Scientist: The target is an acyl carrier protein from Actinomycetes, with this sequence: MRAIDYPRVLEEVEACWRDVAPTSAMTLAPHDNLFEGGADSFTFIRLVRSVEAACEVTLPLLEVFEDPQLATIARCVIEARRR

The starting nanobody, numbered sequentially along its chain, is: QVQLQESGGGLVQAGGSLRLSCAASGTISSINFRGWYRQAPGKEREFVATIVLSSRAQYADSVKGRFTISRDNAKNTVYLQMNSLKPEDTAVYYCAVIDTAPDPSLYWGQGTQVTVSS

Predicted starting complex, target first:
């Protein structure tokens, strides 16, 4: 797995977000906190599970929850692939 | 099967405080998120707060710094401490449980009314 795939991985994470997000949250920036913008915990978990399926990785759900950003998820995908 | 029952709602003056409780019964075998949502008349249900384990919490921006979610795992109960209440906090408050399975499920309580008078 190539270690320099961050822009591609972020695009995949953003696509997953668009699939699960309420319409009002579709303008979420990569470093925005998902919950402060009005997203809910069900949407958060669906996002993580969608990314796991799309990227074929297992993500550290609790670590992502502590810093719940699209950018964090993308970094976690890359880290999971390096193992 | 999970059953949820909210309690602790009522009428309170602006600036006041209330503590909501949500007791869960039934079996949840995975790590799960507990949460509070609210629905004001004529509005959609909105997220308020969520907690995982005993201390990892996230909040909606509108309540951050005023509300605190907490969890007592021995009693299988989650709480919402609501301070500095405002009339716009008036709503039915719903407890929720979300399991973290690959196809996650959402369970709701029946709601408790909170009314904040000006």
């Amino acid at each position: 797995m190539r270690a320099i795939d961050y822009p591609r991985v972020l695009e995949e994470v953003e696509a997953c977000w668009r699939d699960v997000a309420p319409t009002s949250a579709m303008t979420l920036a990569p470093h925005d906190n998902l919950f402060e913008g009005g997203a809910d915990s069900f949407t958060f978990i669906r996002l993580v599970r969608s990314v796991e399926a799309a990227c074929e990785v297992t993500l550290p759900l609790l670590e992502v929850f502590e810093d719940p950003q699209l950018a964090t998820i993308a970094r976690c995908v890359i880290e999971a692939r390096r193992r | 099967q999970v059953q949820l029952q909210e309690s602790g709602g009522g009428l309170v003056q602006a600036g006041g405080s209330l503590r909501l409780s949500c007791a869960a019964s039934g079996t949840i075998s995975s790590i799960n998120f507990r949460g509070w949502y609210r629905q004001a008349p004529g509005k959609e249900r909105e997220f308020v707060a969520t907690i995982v384990l005993s201390s990892r919490a996230q909040y909606a921006d509108s309540v951050k710094g005023r509300f605190t979610i907490s969890r007592d795992n021995a009693k299988n109960t989650v709480y919402l401490q609501m301070n500095s209440l405002k009339p716009e906090d008036t709503a039915v408050y719903y407890c929720a449980v979300i399991d973290t399975a690959p196809d996650p499920s959402l369970y709701w309580g029946q709601g408790t009314q909170v009314t904040v008078s000006s």

Colleague: Every structure and binding outcome here comes from computational prediction, and none from an experiment.

Scientist: What does L53G do in the binder's CDR2?

Colleague: Predicted binding is about the same. L53 only grazes the target's L62, and glycine makes no steady contact. The binder's R56 picks up L62 as I31 lets go of it, and its D61 stops resting against the target's E36. This leucine seems dispensable, but the starting design remains the current lead.

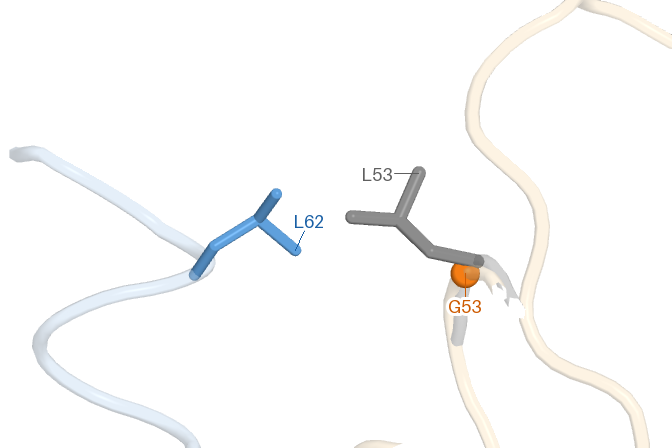
L53G beside the target's L62, with the old side chain in gray, the new one in orange and target residues in blue. Throughout, dashed lines are the polar contacts of just the one model drawn; some don't hold up in repeat predictions, and the text doesn't count them.

Scientist: And Q58T, also in CDR2?

Colleague: That is predicted to impair binding severely, and the variant cannot be placed reliably on the target. Q58 hydrogen bonds to the target's N33 and the backbone of F65, while lying against F35, F65 and P68. Threonine is probably too short to reach those polar partners.

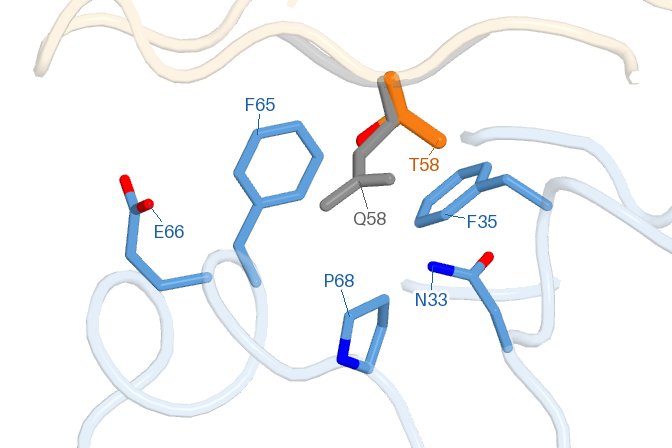
Q58T laid onto the earlier design's pose, with the target's N33, F35, F65, E66 and P68.

Scientist: How about L53A/S105R?

Colleague: The calculation shows no real change, so neither mutation is kept. Alanine at 53, like glycine, has no lasting partner. In CDR3, serine and arginine at 105 both merely brush the target's F42, so both positions look peripheral.

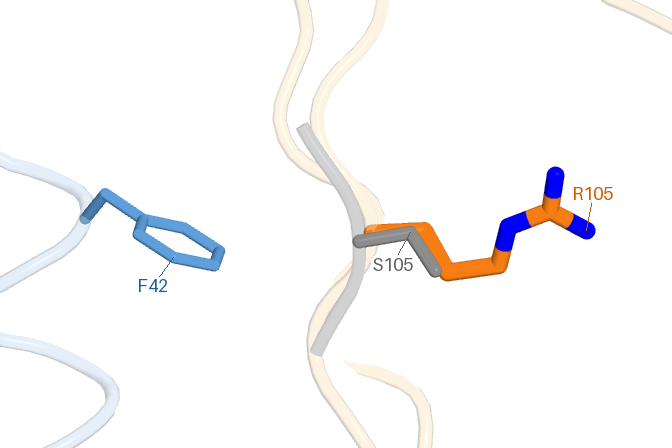
S105R beside the target's F42.

Scientist: What happens with L106F in CDR3?

Colleague: Affinity is expected to stay about level. Phenylalanine rests on the target's F42 just as leucine does, while the binder's T100 loses its backbone hydrogen bond to the target's R49. The aromatic ring brings no evident net gain, and L106 stays.

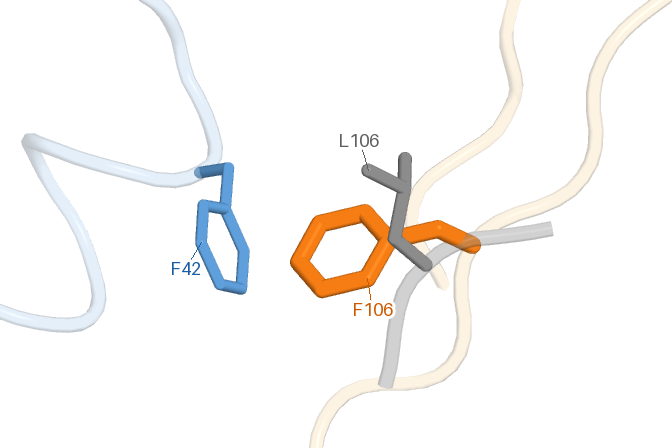
L106F beside the target's F42.

Scientist: And T100M/P104W in the same loop?

Colleague: The pair is predicted to diminish binding. T100 touches the target's L61 and makes that backbone bond to R49, whereas methionine meets I45 instead. P104 sits against the target's F42 and I45, but tryptophan finds no stable contact. The binder's W108 reaches F42, while its I31 and T50 lose their packing on L62 and S41. The bulkier residues may unsettle the loop, though their effects cannot be separated.

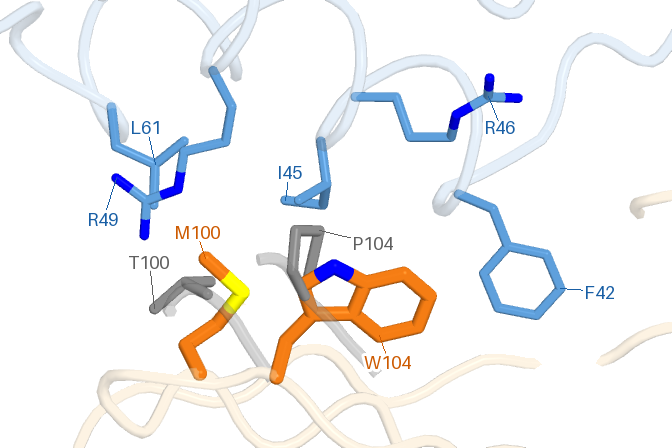
T100M/P104W with the target's F42, I45, R46, R49 and L61.

Scientist: What about F33Y in CDR1?

Colleague: Predicted binding is far weaker, with no trustworthy arrangement of the complex. F33 lies against the target's I45, L61 and F65, a hydrophobic patch. Tyrosine adds only a hydroxyl, but burying that group without a hydrogen bond partner is costly, which may be the trouble here.

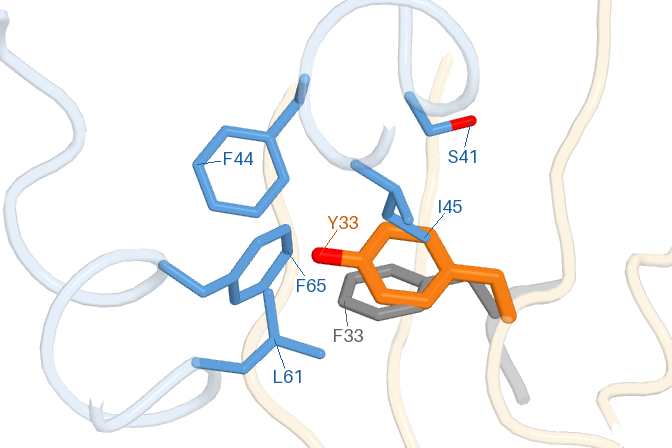
F33Y superimposed on the earlier design's pose, with the target's S41, F44, I45, L61 and F65.

Scientist: How does R56K/L106Q fare?

Colleague: It is expected to enhance affinity, and it becomes the current lead. In CDR2, lysine keeps arginine's salt bridge to the target's E66 and its packing against F65 and E66. Glutamine at 106 still leans on the target's F42, and the binder's T50 no longer packs against S41. These contacts do not explain the gain, and neither mutation can be credited alone.

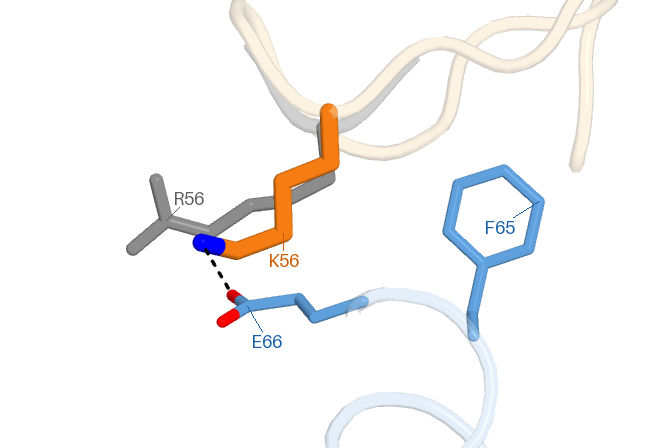
R56K with the target's F65 and E66.

Scientist: With those two in place, what does F33Y/Y59F do?

Colleague: It is disfavored by the calculation. In the current lead, F33 contacts the target's S41, F44, I45, L61 and F65, and tyrosine keeps all but S41. In CDR2, either ring at 59 only skims the target's F35 and E36. Given the result for F33Y alone, position 33 is the likelier cause.

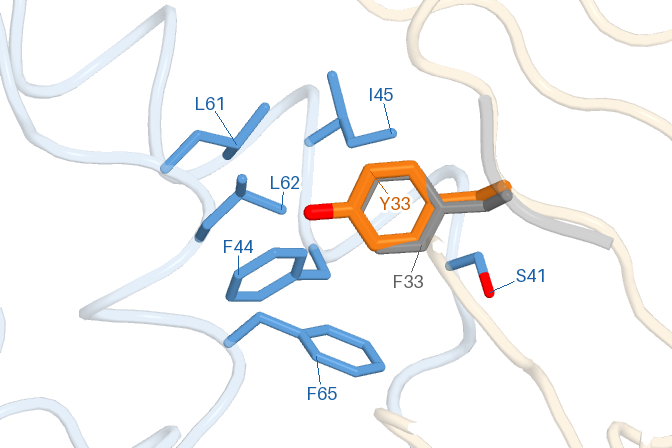
F33Y with the target's S41, F44, I45, L61, L62 and F65.

Scientist: And Q58I/Q106Y?

Colleague: This variant is expected to reduce affinity. Isoleucine still touches the target's F35 and F65, but gives up P68 and glutamine's hydrogen bonds. Tyrosine at 106 stays on F42. The binder's Y37 gains contact with F42 and a bond to the S41 backbone, and its L53 settles against L62, while its F33 leaves S41 and its T50 leaves F35. The missing bonds at 58 plausibly matter most, although Q106Y could contribute.

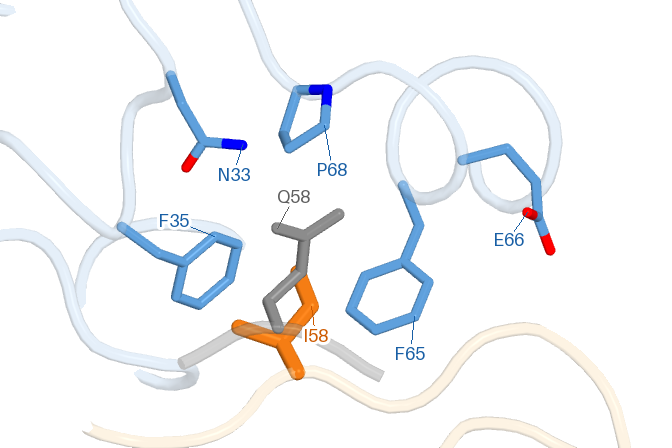
Q58I with the target's N33, F35, F65, E66 and P68.

Scientist: What comes of F33V/V52G?

Colleague: Predicted binding drops sharply, and no dependable binding mode emerges. F33 covers the target's hydrophobic patch, and V52 in CDR2 adjoins it at L62 and F65. Shrinking both probably leaves that surface poorly covered, though the share of each is unknown.

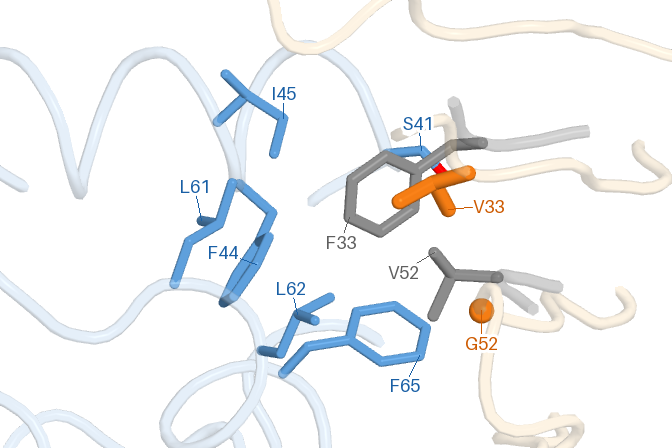
F33V/V52G with the target's S41, F44, I45, L61, L62 and F65.

Scientist: And T50S/Y59N, both in CDR2?

Colleague: The calculation strongly disfavors it and cannot settle on a complex. T50 hydrogen bonds to the target's S41 and nestles against F35 and F65. Serine keeps the hydroxyl but lacks the methyl that may fill this space. Y59 hardly meets the target, but its ring could support the nanobody's own fold, so either mutation may be responsible.

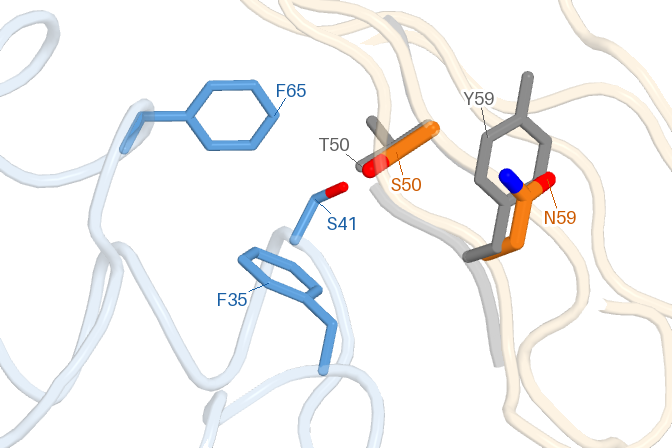
T50S/Y59N laid onto the earlier design's pose, with the target's F35, S41 and F65.

Scientist: What about F33R/I98L?

Colleague: That is predicted to impair binding greatly, again without a credible placement. Arginine would bring a charge into the largely nonpolar site that F33 occupies, a likely penalty. I98 in CDR3 lies against the target's S41, F42 and I45, and leucine would change its shape while staying hydrophobic.

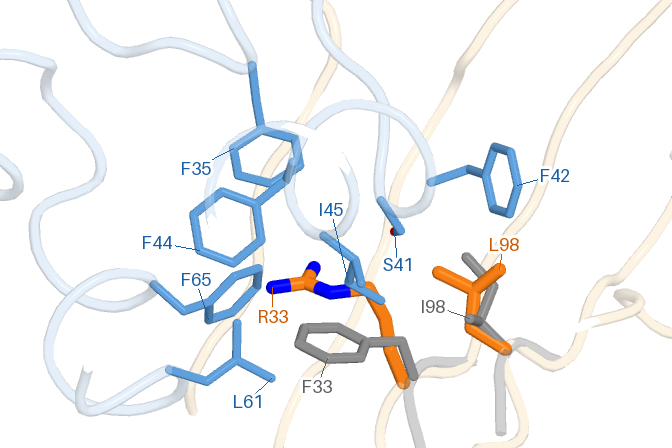
F33R/I98L overlaid on the earlier design's pose, with the target's F35, S41, F42, F44, I45, L61 and F65.

Scientist: And when the pair is Q58F/I98L?

Colleague: Predicted binding is weaker. Phenylalanine touches the target's N33, F35, F65 and P68 but cannot form glutamine's hydrogen bonds. L98 retains isoleucine's partners, which points toward position 58 without clearing I98L. Elsewhere the binder's F33 loses I45, its T50 loses the bond to S41, and its Q106 loses F42.

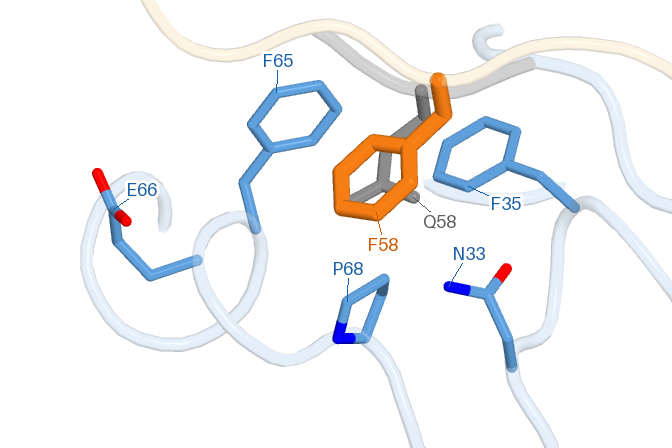
Q58F with the target's N33, F35, F65, E66 and P68.

Scientist: What does V52L do?

Colleague: It is predicted to boost binding, and this variant takes over as the current lead. Valine contacts the target's L62 and F65, and leucine keeps both while extending to L61. In CDR3, the binder's T100 gains the target's I45, and its P104 gains R46. The longer nonpolar side chain seems to fill out the hydrophobic patch more completely.

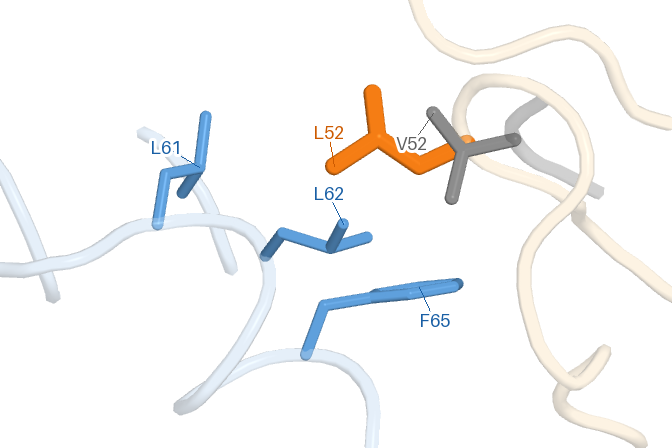
V52L with the target's L61, L62 and F65.

Scientist: On that background, how does F33Y/I51V do?

Colleague: It is expected to reduce affinity substantially. F33 now rests against the target's S41, F44, I45 and F65, and tyrosine loses I45. Position 51 in CDR2 has only glancing contact with F65 as either residue. I51V might act through the binder's core, but every variant carrying Y33 is disfavored, so the hydroxyl is the main suspect.

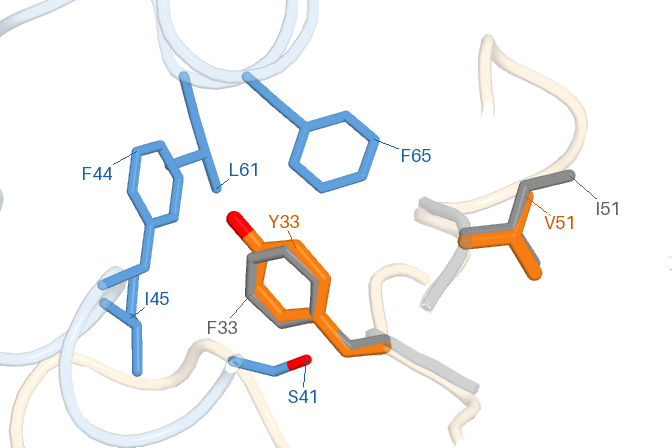
F33Y/I51V with the target's S41, F44, I45, L61 and F65.

Scientist: And P102Q in CDR3?

Colleague: Predicted binding is essentially unchanged. Proline scarcely reaches the target's R49, whereas glutamine lies against it. The added contact brings no clear benefit, so P102 stays.

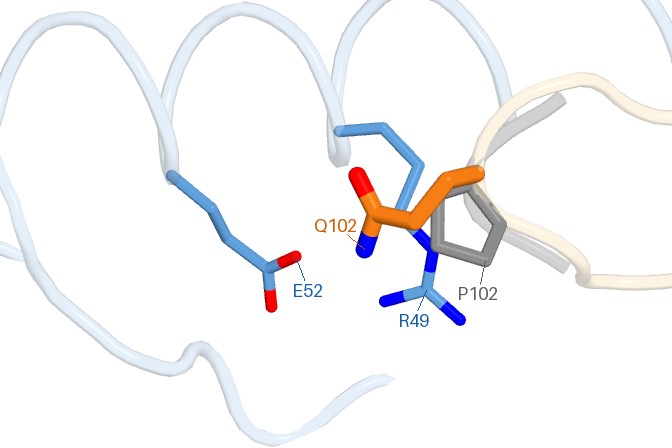
P102Q with the target's R49 and E52.

Scientist: Which design comes out best overall?

Colleague: The one carrying V52L/R56K/L106Q. Its predicted binding is far stronger than that of the starting design, and its interface is modelled with confidence. Its sequence is: QVQLQESGGGLVQAGGSLRLSCAASGTISSINFRGWYRQAPGKEREFVATILLSSKAQYADSVKGRFTISRDNAKNTVYLQMNSLKPEDTAVYYCAVIDTAPDPSQYWGQGTQVTVSS

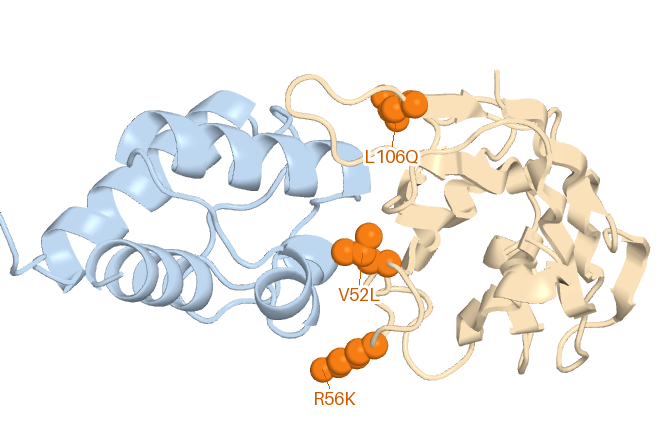
The final complex, with the target in pale blue, the binder in pale orange and side chains that differ from the start as orange spheres.

Scientist: So what does this target want from a binder?

Colleague: The predictions favor close nonpolar cover of the target's F44, I45, L61, L62 and F65, supplied by phenylalanine at binder position 33 and leucine at 52. Beside that patch they favor glutamine at 58, bonding to the target's N33 and F65 backbone, and retaining T50, which bonds to S41. The binder's I98, T100 and P104 cover the target's F42, I45, R46 and R49. Its framework residues Y37 and F47 meet D40, and its K64 pairs with E36.

K56 and Q106 are favored as a pair, although K56 is not among the final design's main contacts. Binder positions 53, 102 and 105 tolerate the changes tried, without gain. The predictions argue against a hydroxyl or charge at 33, shrinking 33 and 52 together, trading Q58 for a shorter or nonpolar residue, combining T50S with Y59N, and enlarging 100 and 104 together.